# Nanobody replacements against a bacteriocin immunity protein

The target is a bacteriocin immunity protein from Lactobacillales.

Target sequence: MAQLKWYAGGQERGKVAVDLLTQLISELKASDDDNKKGLADLVQSFINEIKQGICAVPLSLSRLNIEVSNYLTTNQIVLSEKESKLFKEVAGLSQIRYGY

Starting nanobody (numbered sequentially, not by an antibody scheme): QVKLEESGGGSVQAGGSLRLSCAASGHSIEDAAVGWFRQVPGKEREGVARIVPFNGVPWYADSVRDRFTISQDNAKNTVYLQMNSLKLEDTAIYYCTLFNVFGSDSGKRLEVWGQGTQVTVSS

Computed backbone of the complex, before any changes:
């Protein structure tokens, strides 16, 4: 089994990220908007990636931020207020911060 | 009302550079996805570059990656597209665009297009 490398608070960051992303998926799937259901599938793929532990969590979240932002723009999706807060909270976790 | 005012287009020889500007009024560029689409007459519009609103991460179409750089000046509420190593196929009308992606209580969708500026690359 490959040993995971974590930054300061990385395992906790991963658990927080998965929780927030799961809530985001629930909100997206509750929508009648088919584009938001597609976005939920994209988000689920990052949950799976984070749970597999192959990459550092901040790197996985950085890619998530880019791909979700591109999906929203390309499909002209406007997130709800709650969806927006959840996404922004997750995206904030992507910053790599050592106790500097 | 939200307006986008474009400038900086023109003619240049292949391999040259141009810098496009887009000044926004009526909405903060920090709260929207702001960028550029282009259109060759008779073809569909294509996305060129944009800055997403949350963290300022740029996105580029594969055809312009490494040659174009998008940047923003929040104090001037202005977005720039630096276009280097221009090719004949970059000839098009370039449109500045502003789209919201984050909702508020109003839920209002915002989609604004500039008037377009011609970029012509000659050999």

All structures and outcomes here come from a structure prediction model, and real binding may differ.

## Trial 1: Arg109→His

Binder Arg109 lies in CDR3. Its contacts are unknown because the starting design, the first parent, cannot be placed reliably on the target. Model output for Arg109→His: impaired binding. The variant cannot be placed either, so no contacts explain the difference, and the parent stays.

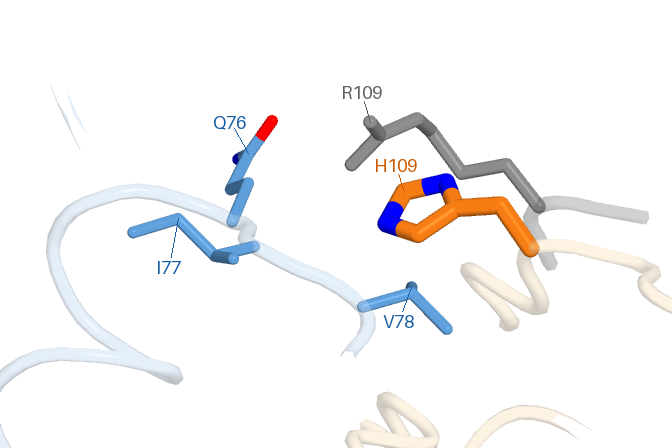
Arg109→His with target Gln76, Ile77 and Val78; close-ups show the old side chain in gray, the new one in orange and target residues in blue. In every panel, a dashed line is a polar contact in that particular model; the discussion ignores those that don't recur across predictions.

## Trial 2: Arg109→Thr

The same arginine, still without defined partners, becomes a small, neutral threonine. The sequence containing Arg109→Thr is predicted to bind more loosely than the parent. Its position on the target remains uncertain, which leaves the cause open. Arginine is kept.

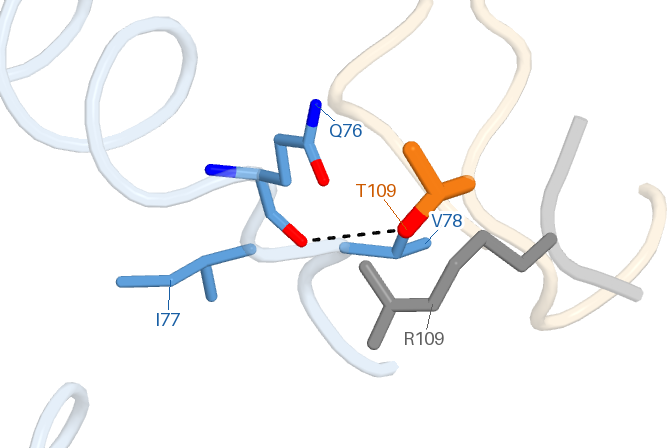
Arg109→Thr with target Gln76, Ile77 and Val78.

## Trial 3: Phe99→Leu

Binder Phe99, also in CDR3, has no assignable contacts in the parent. Phe99→Leu: a better predicted binder. The nanobody now adopts a defined pose, with Leu99 against target Gln76. The smaller hydrophobic side chain may let the loop settle where a rigid ring does not. This design becomes the parent.

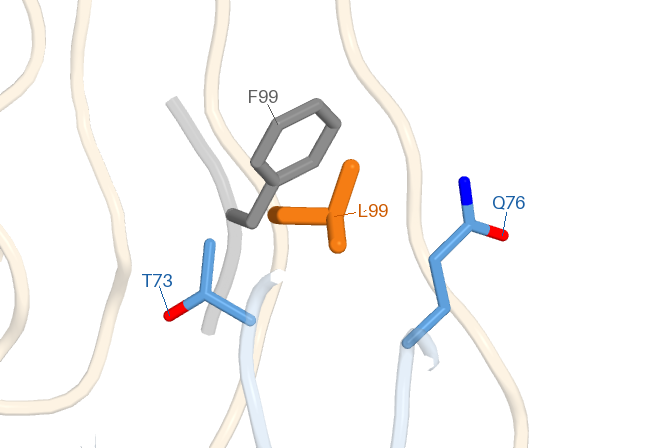
Phe99→Leu with target Thr73 and Gln76.

## Trial 4: Val101→Tyr

In CDR3, binder Val101 rests against target Leu72 and forms a backbone-to-backbone hydrogen bond with target Leu79. The computed verdict on Val101→Tyr is reduced binding. The pose becomes uncertain, perhaps because tyrosine is too large for the space by Leu72 and pushes the paired backbones apart. Valine stays.

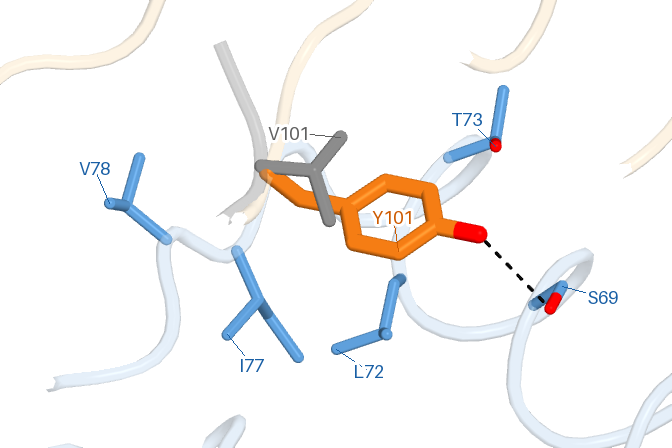
Val101→Tyr with target Ser69, Leu72, Thr73, Ile77 and Val78.

## Trial 5: Arg109→Ser

In the current parent, binder Arg109 hydrogen-bonds to the backbone of target Gln76 and lies along that residue and Val78. Model output for Arg109→Ser: severely impaired binding. No reliable complex forms, and the replacement is dropped. Serine probably lacks the reach for either interaction, a reading that also fits the earlier histidine and threonine results.

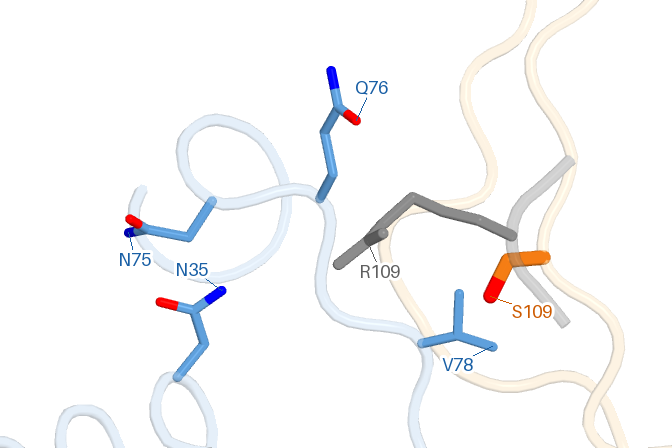
Arg109→Ser overlaid on the parent's pose, with target Asn35, Asn75, Gln76 and Val78.

## Trial 6: Asp31→Trp

Binder Asp31, in CDR1, forms a salt bridge with target Lys88. The sequence containing Asp31→Trp is expected to bind more loosely. The model no longer settles on a placement. Either the lost charge pairing or the bulk of the indole could be responsible, and aspartate is retained.

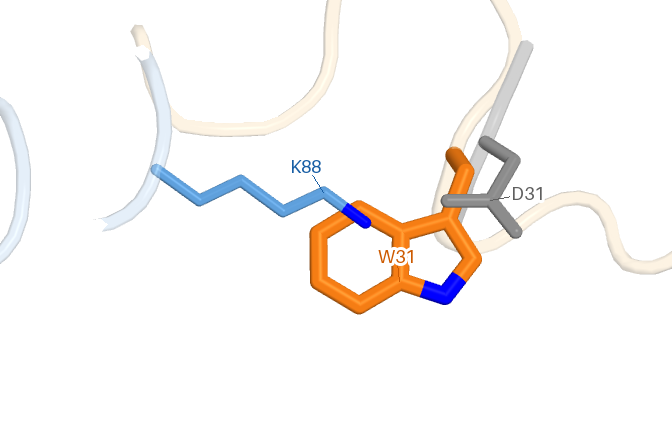
Asp31→Trp overlaid on the parent's pose, with target Lys88.

## Trial 7: Gly103→Ile

The backbone of binder Gly103, in CDR3, hydrogen-bonds to target Ser84 and to the backbone of target Leu79. Gly103→Ile: a much worse predicted binder. The defined pose is lost, plausibly because a branched side chain obstructs this close approach or restricts the shape of the loop. Glycine stays.

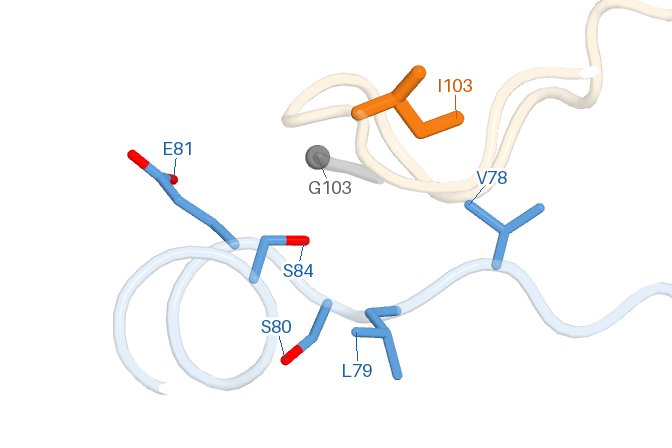
Gly103→Ile with target Val78, Leu79, Ser80, Glu81 and Ser84.

## Trial 8: Asp105→Trp

Binder Asp105, in CDR3, touches target Glu81 and hydrogen-bonds to its backbone, although this brings negative charges close together. The modelled verdict on Asp105→Trp is reduced binding. The variant has no dependable placement and is set aside. Any relief from repulsion seems to be outweighed by the lost hydrogen bond or the added bulk.

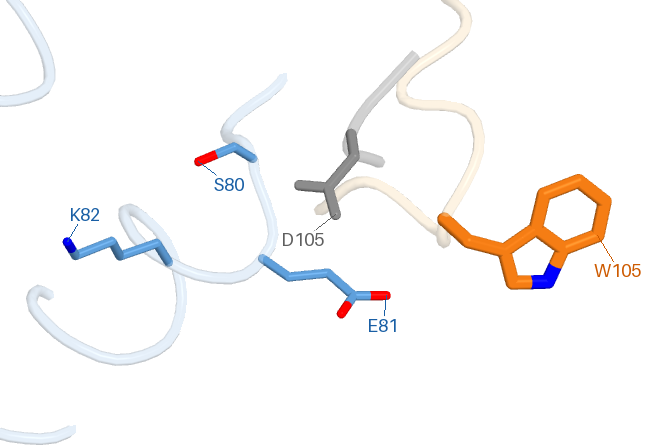
Asp105→Trp overlaid on the parent's pose, with target Ser80, Glu81 and Lys82.

## Trial 9: Val52→Phe

Binder Val52, in CDR2, sits against Ser69 and Thr73 on a target helix. Model output for Val52→Phe: improved binding. Phenylalanine keeps those contacts and reaches target Asn70, while binder Asp105 is no longer close to the charge of target Glu81. Broader coverage of the helix by the ring may explain the gain. The new parent carries Val52→Phe/Phe99→Leu.

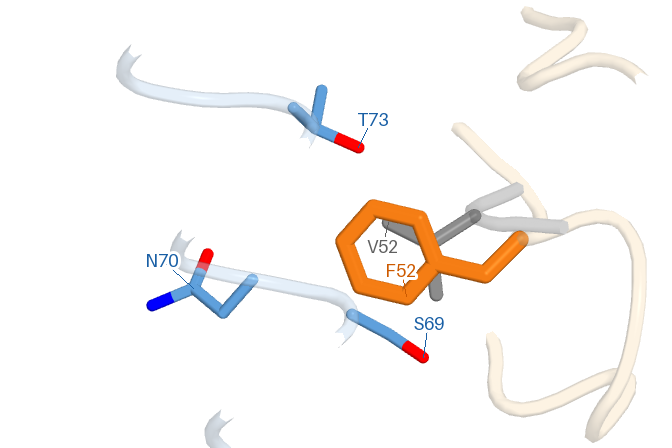
Val52→Phe with target Ser69, Asn70 and Thr73.

## Trial 10: Phe52→Tyr

This replacement adds a hydroxyl to binder Phe52, whose ring contacts target Ser69, Asn70 and Thr73. The sequence containing Phe52→Tyr is predicted to bind far more loosely. Its pose is unresolved. Despite the polar neighbours, the hydroxyl may lack room or be buried without a well-placed partner. Phenylalanine is kept.

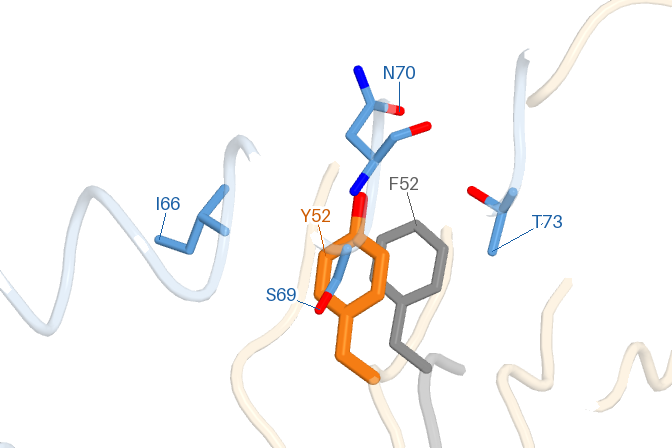
Phe52→Tyr with target Ile66, Ser69, Asn70 and Thr73.

## Trial 11: Asp105→Asn

Binder Asp105 still touches target Glu81 and bonds to its backbone. Asparagine has nearly the same shape without the charge. Asp105→Asn: a much worse binder in the model. The complex becomes uncertain, and aspartate stays. Taken with the tryptophan result, this suggests that the carboxylate itself matters, perhaps as a hydrogen-bond acceptor or in shaping the loop.

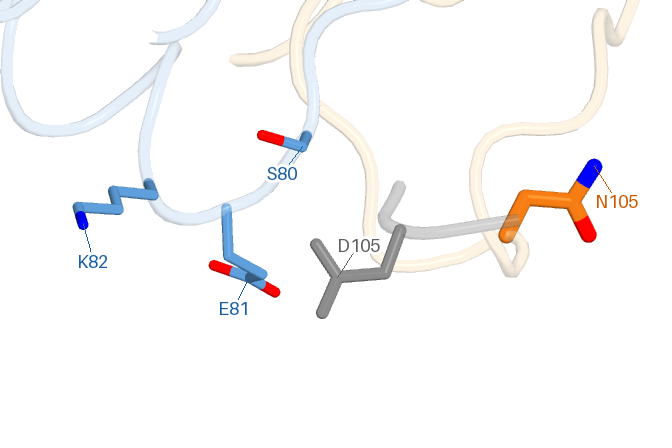
Asp105→Asn overlaid on the parent's pose, with target Ser80, Glu81 and Lys82.

## Trial 12: Phe52→Thr

Threonine replaces the binder ring that spans target Ser69, Asn70 and Thr73. The computed verdict on Phe52→Thr is reduced binding. Thr52 still meets Ser69 and Thr73 but misses Asn70, and binder Asp105 is again near the charge of target Glu81. This mirrors the similarly sized valine, suggesting that small side chains cover too little of the helix. The parent is unchanged.

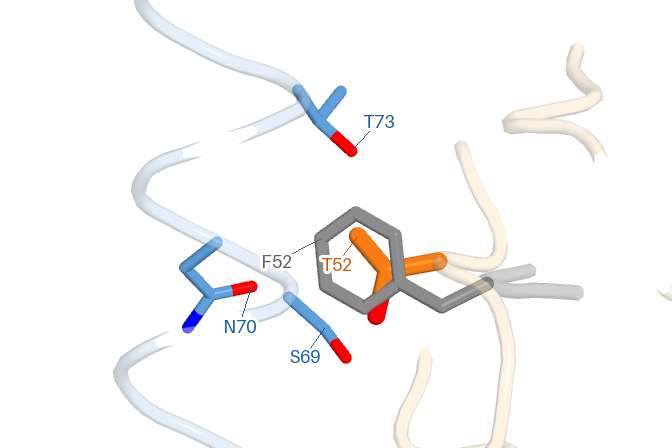
Phe52→Thr with target Ser69, Asn70 and Thr73.

## Trial 13: Gly103→Phe

An aromatic ring is added at binder Gly103, whose backbone bonds to target Leu79 and Ser84. Model output for Gly103→Phe: impaired binding. No trustworthy pose emerges, and the replacement is not kept. As with isoleucine, the side chain probably interferes with the close backbone pairing.

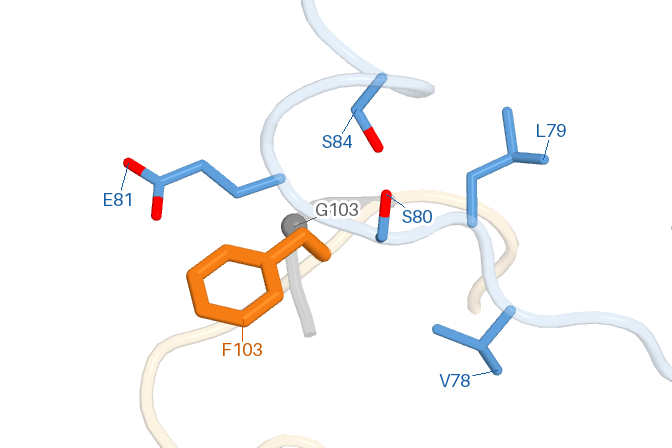
Gly103→Phe with target Val78, Leu79, Ser80, Glu81 and Ser84.

## Trial 14: Phe102→Asp

Binder Phe102, in CDR3, nestles among target Leu72, Leu79, Ser84, Phe87 and Lys88. The sequence containing Phe102→Asp is expected to bind far more loosely. The nanobody loses its defined placement. A short, charged side chain is probably a poor match for this largely hydrophobic patch, even with Lys88 nearby. Phenylalanine remains.

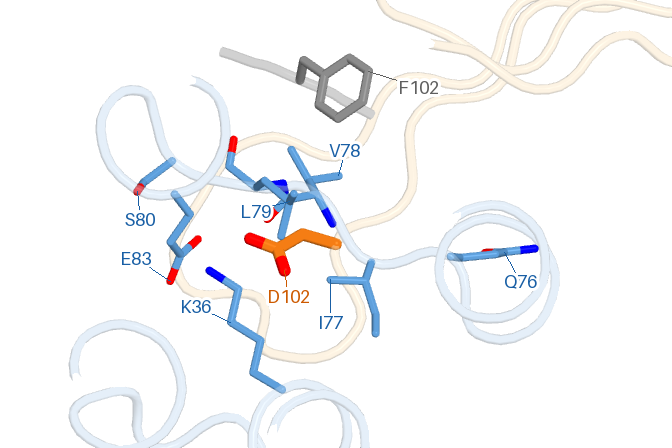
Phe102→Asp overlaid on the parent's pose, with target residues including Gln76, Ile77, Val78 and Leu79.

## Trial 15: Gly103→Leu

Leucine, which branches farther from the backbone than isoleucine, replaces binder Gly103 beside target Leu79 and Ser84. Gly103→Leu: a much worse predicted binder. The variant cannot be placed with confidence and is dropped. Moving the branch does not help, which suggests that the site prefers no side chain at all.

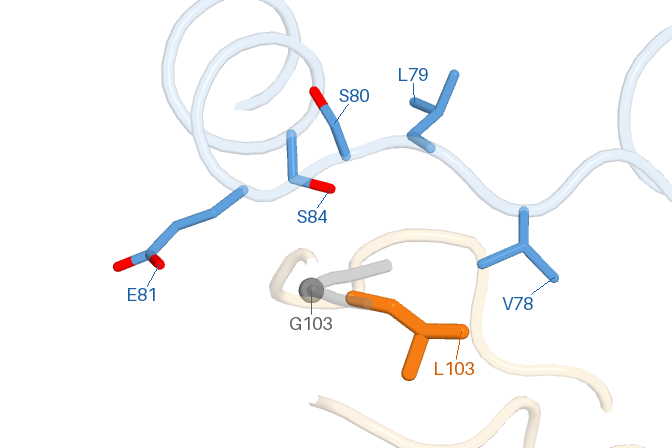
Gly103→Leu with target Val78, Leu79, Ser80, Glu81 and Ser84.

## Trial 16: Gly103→Ile

The replacement from trial 7 recurs on the parent containing Phe52, where binder Gly103 has the same bonds to target Leu79 and Ser84. The modelled verdict on Gly103→Ile is greatly reduced binding. The pose is again undefined, so the change in CDR2 apparently cannot compensate for disturbing CDR3. Glycine is retained.

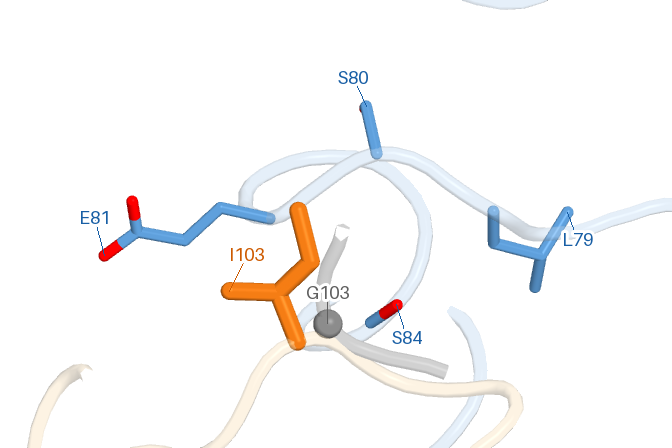
Gly103→Ile with target Leu79, Ser80, Glu81 and Ser84.

## Trial 17: Pro58→Thr

Binder Pro58, in CDR2, makes no consistent contact with the target. Model output for Pro58→Thr: greatly improved binding. Thr58 only grazes target Asn70, but contacts shift elsewhere. Binder Arg50 gains a hydrogen bond to target Thr73, binder Phe54 meets target Phe87, and binder Val57 meets target Ser69.

In exchange, binder Phe52 leaves target Asn70, and binder Ser104 and Asp105 lose hydrogen bonds to the backbones of target Leu79 and Glu81, respectively. Threonine's own contact hardly explains the gain. More likely, removing proline's backbone constraint lets CDR2 reseat. The replacement is carried forward.

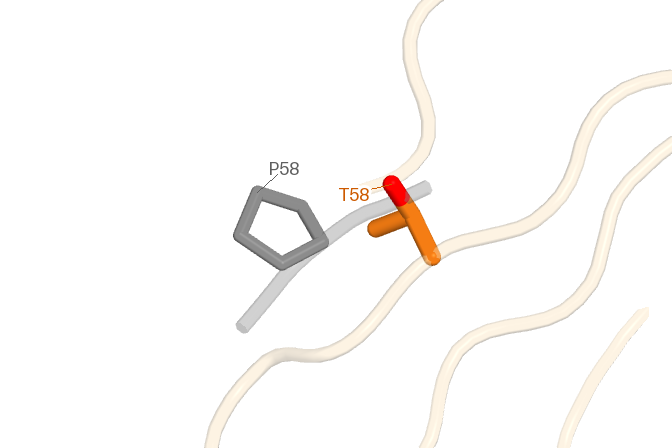
Pro58→Thr, with no target residue near enough to be drawn.

## The overall best design

The best design carries Val52→Phe/Pro58→Thr/Phe99→Leu. It is predicted to bind far better than the starting nanobody, and its interface is modelled with confidence.

Final sequence: QVKLEESGGGSVQAGGSLRLSCAASGHSIEDAAVGWFRQVPGKEREGVARIFPFNGVTWYADSVRDRFTISQDNAKNTVYLQMNSLKLEDTAIYYCTLLNVFGSDSGKRLEVWGQGTQVTVSS

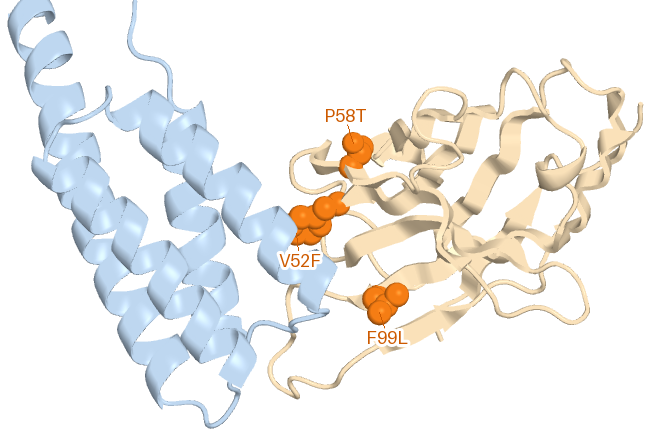
The whole final complex, with the target in pale blue, the binder in pale orange and the side chains of Val52→Phe/Pro58→Thr/Phe99→Leu as orange spheres.

## What this target wants from a binder

The predictions favor a CDR3 that pairs its backbone with the target loop at Leu79, through binder Val101 and Gly103. Position 101 suits a compact hydrophobic residue against target Leu72, and position 103 suits glycine. Between them, binder Phe102 supplies a ring for the patch formed by target Leu79, Ser84, Phe87 and Lys88. Beside target Gln76, leucine is favored over phenylalanine at binder position 99, and the long side chain of binder Arg109 bonds to Gln76 while lying against target Val78.

Along the target helices, the predictions favor phenylalanine at binder position 52, against target Ser69 and Thr73, and aspartate at binder position 31, opposite target Lys88. Threonine is strongly favored over proline at binder position 58, probably because of how it positions its neighbours. Binder Arg50 and Asn55 add hydrogen bonds, and Phe54 and Val57 add packing, though none of these is varied here. Binder Asp105 is preferred to asparagine or tryptophan in the parents tested, but its final contacts do not show why: it sits near the like charge of target Glu81 without its earlier hydrogen bond.

On the binder, the predictions argue against a side chain at 103, a bulky ring at 101 or 31, a negative charge at 102, shorter residues at 109, and tyrosine or a small residue at 52. Even replacements that look conservative, such as Phe52→Tyr and Asp105→Asn, can carry a large predicted cost.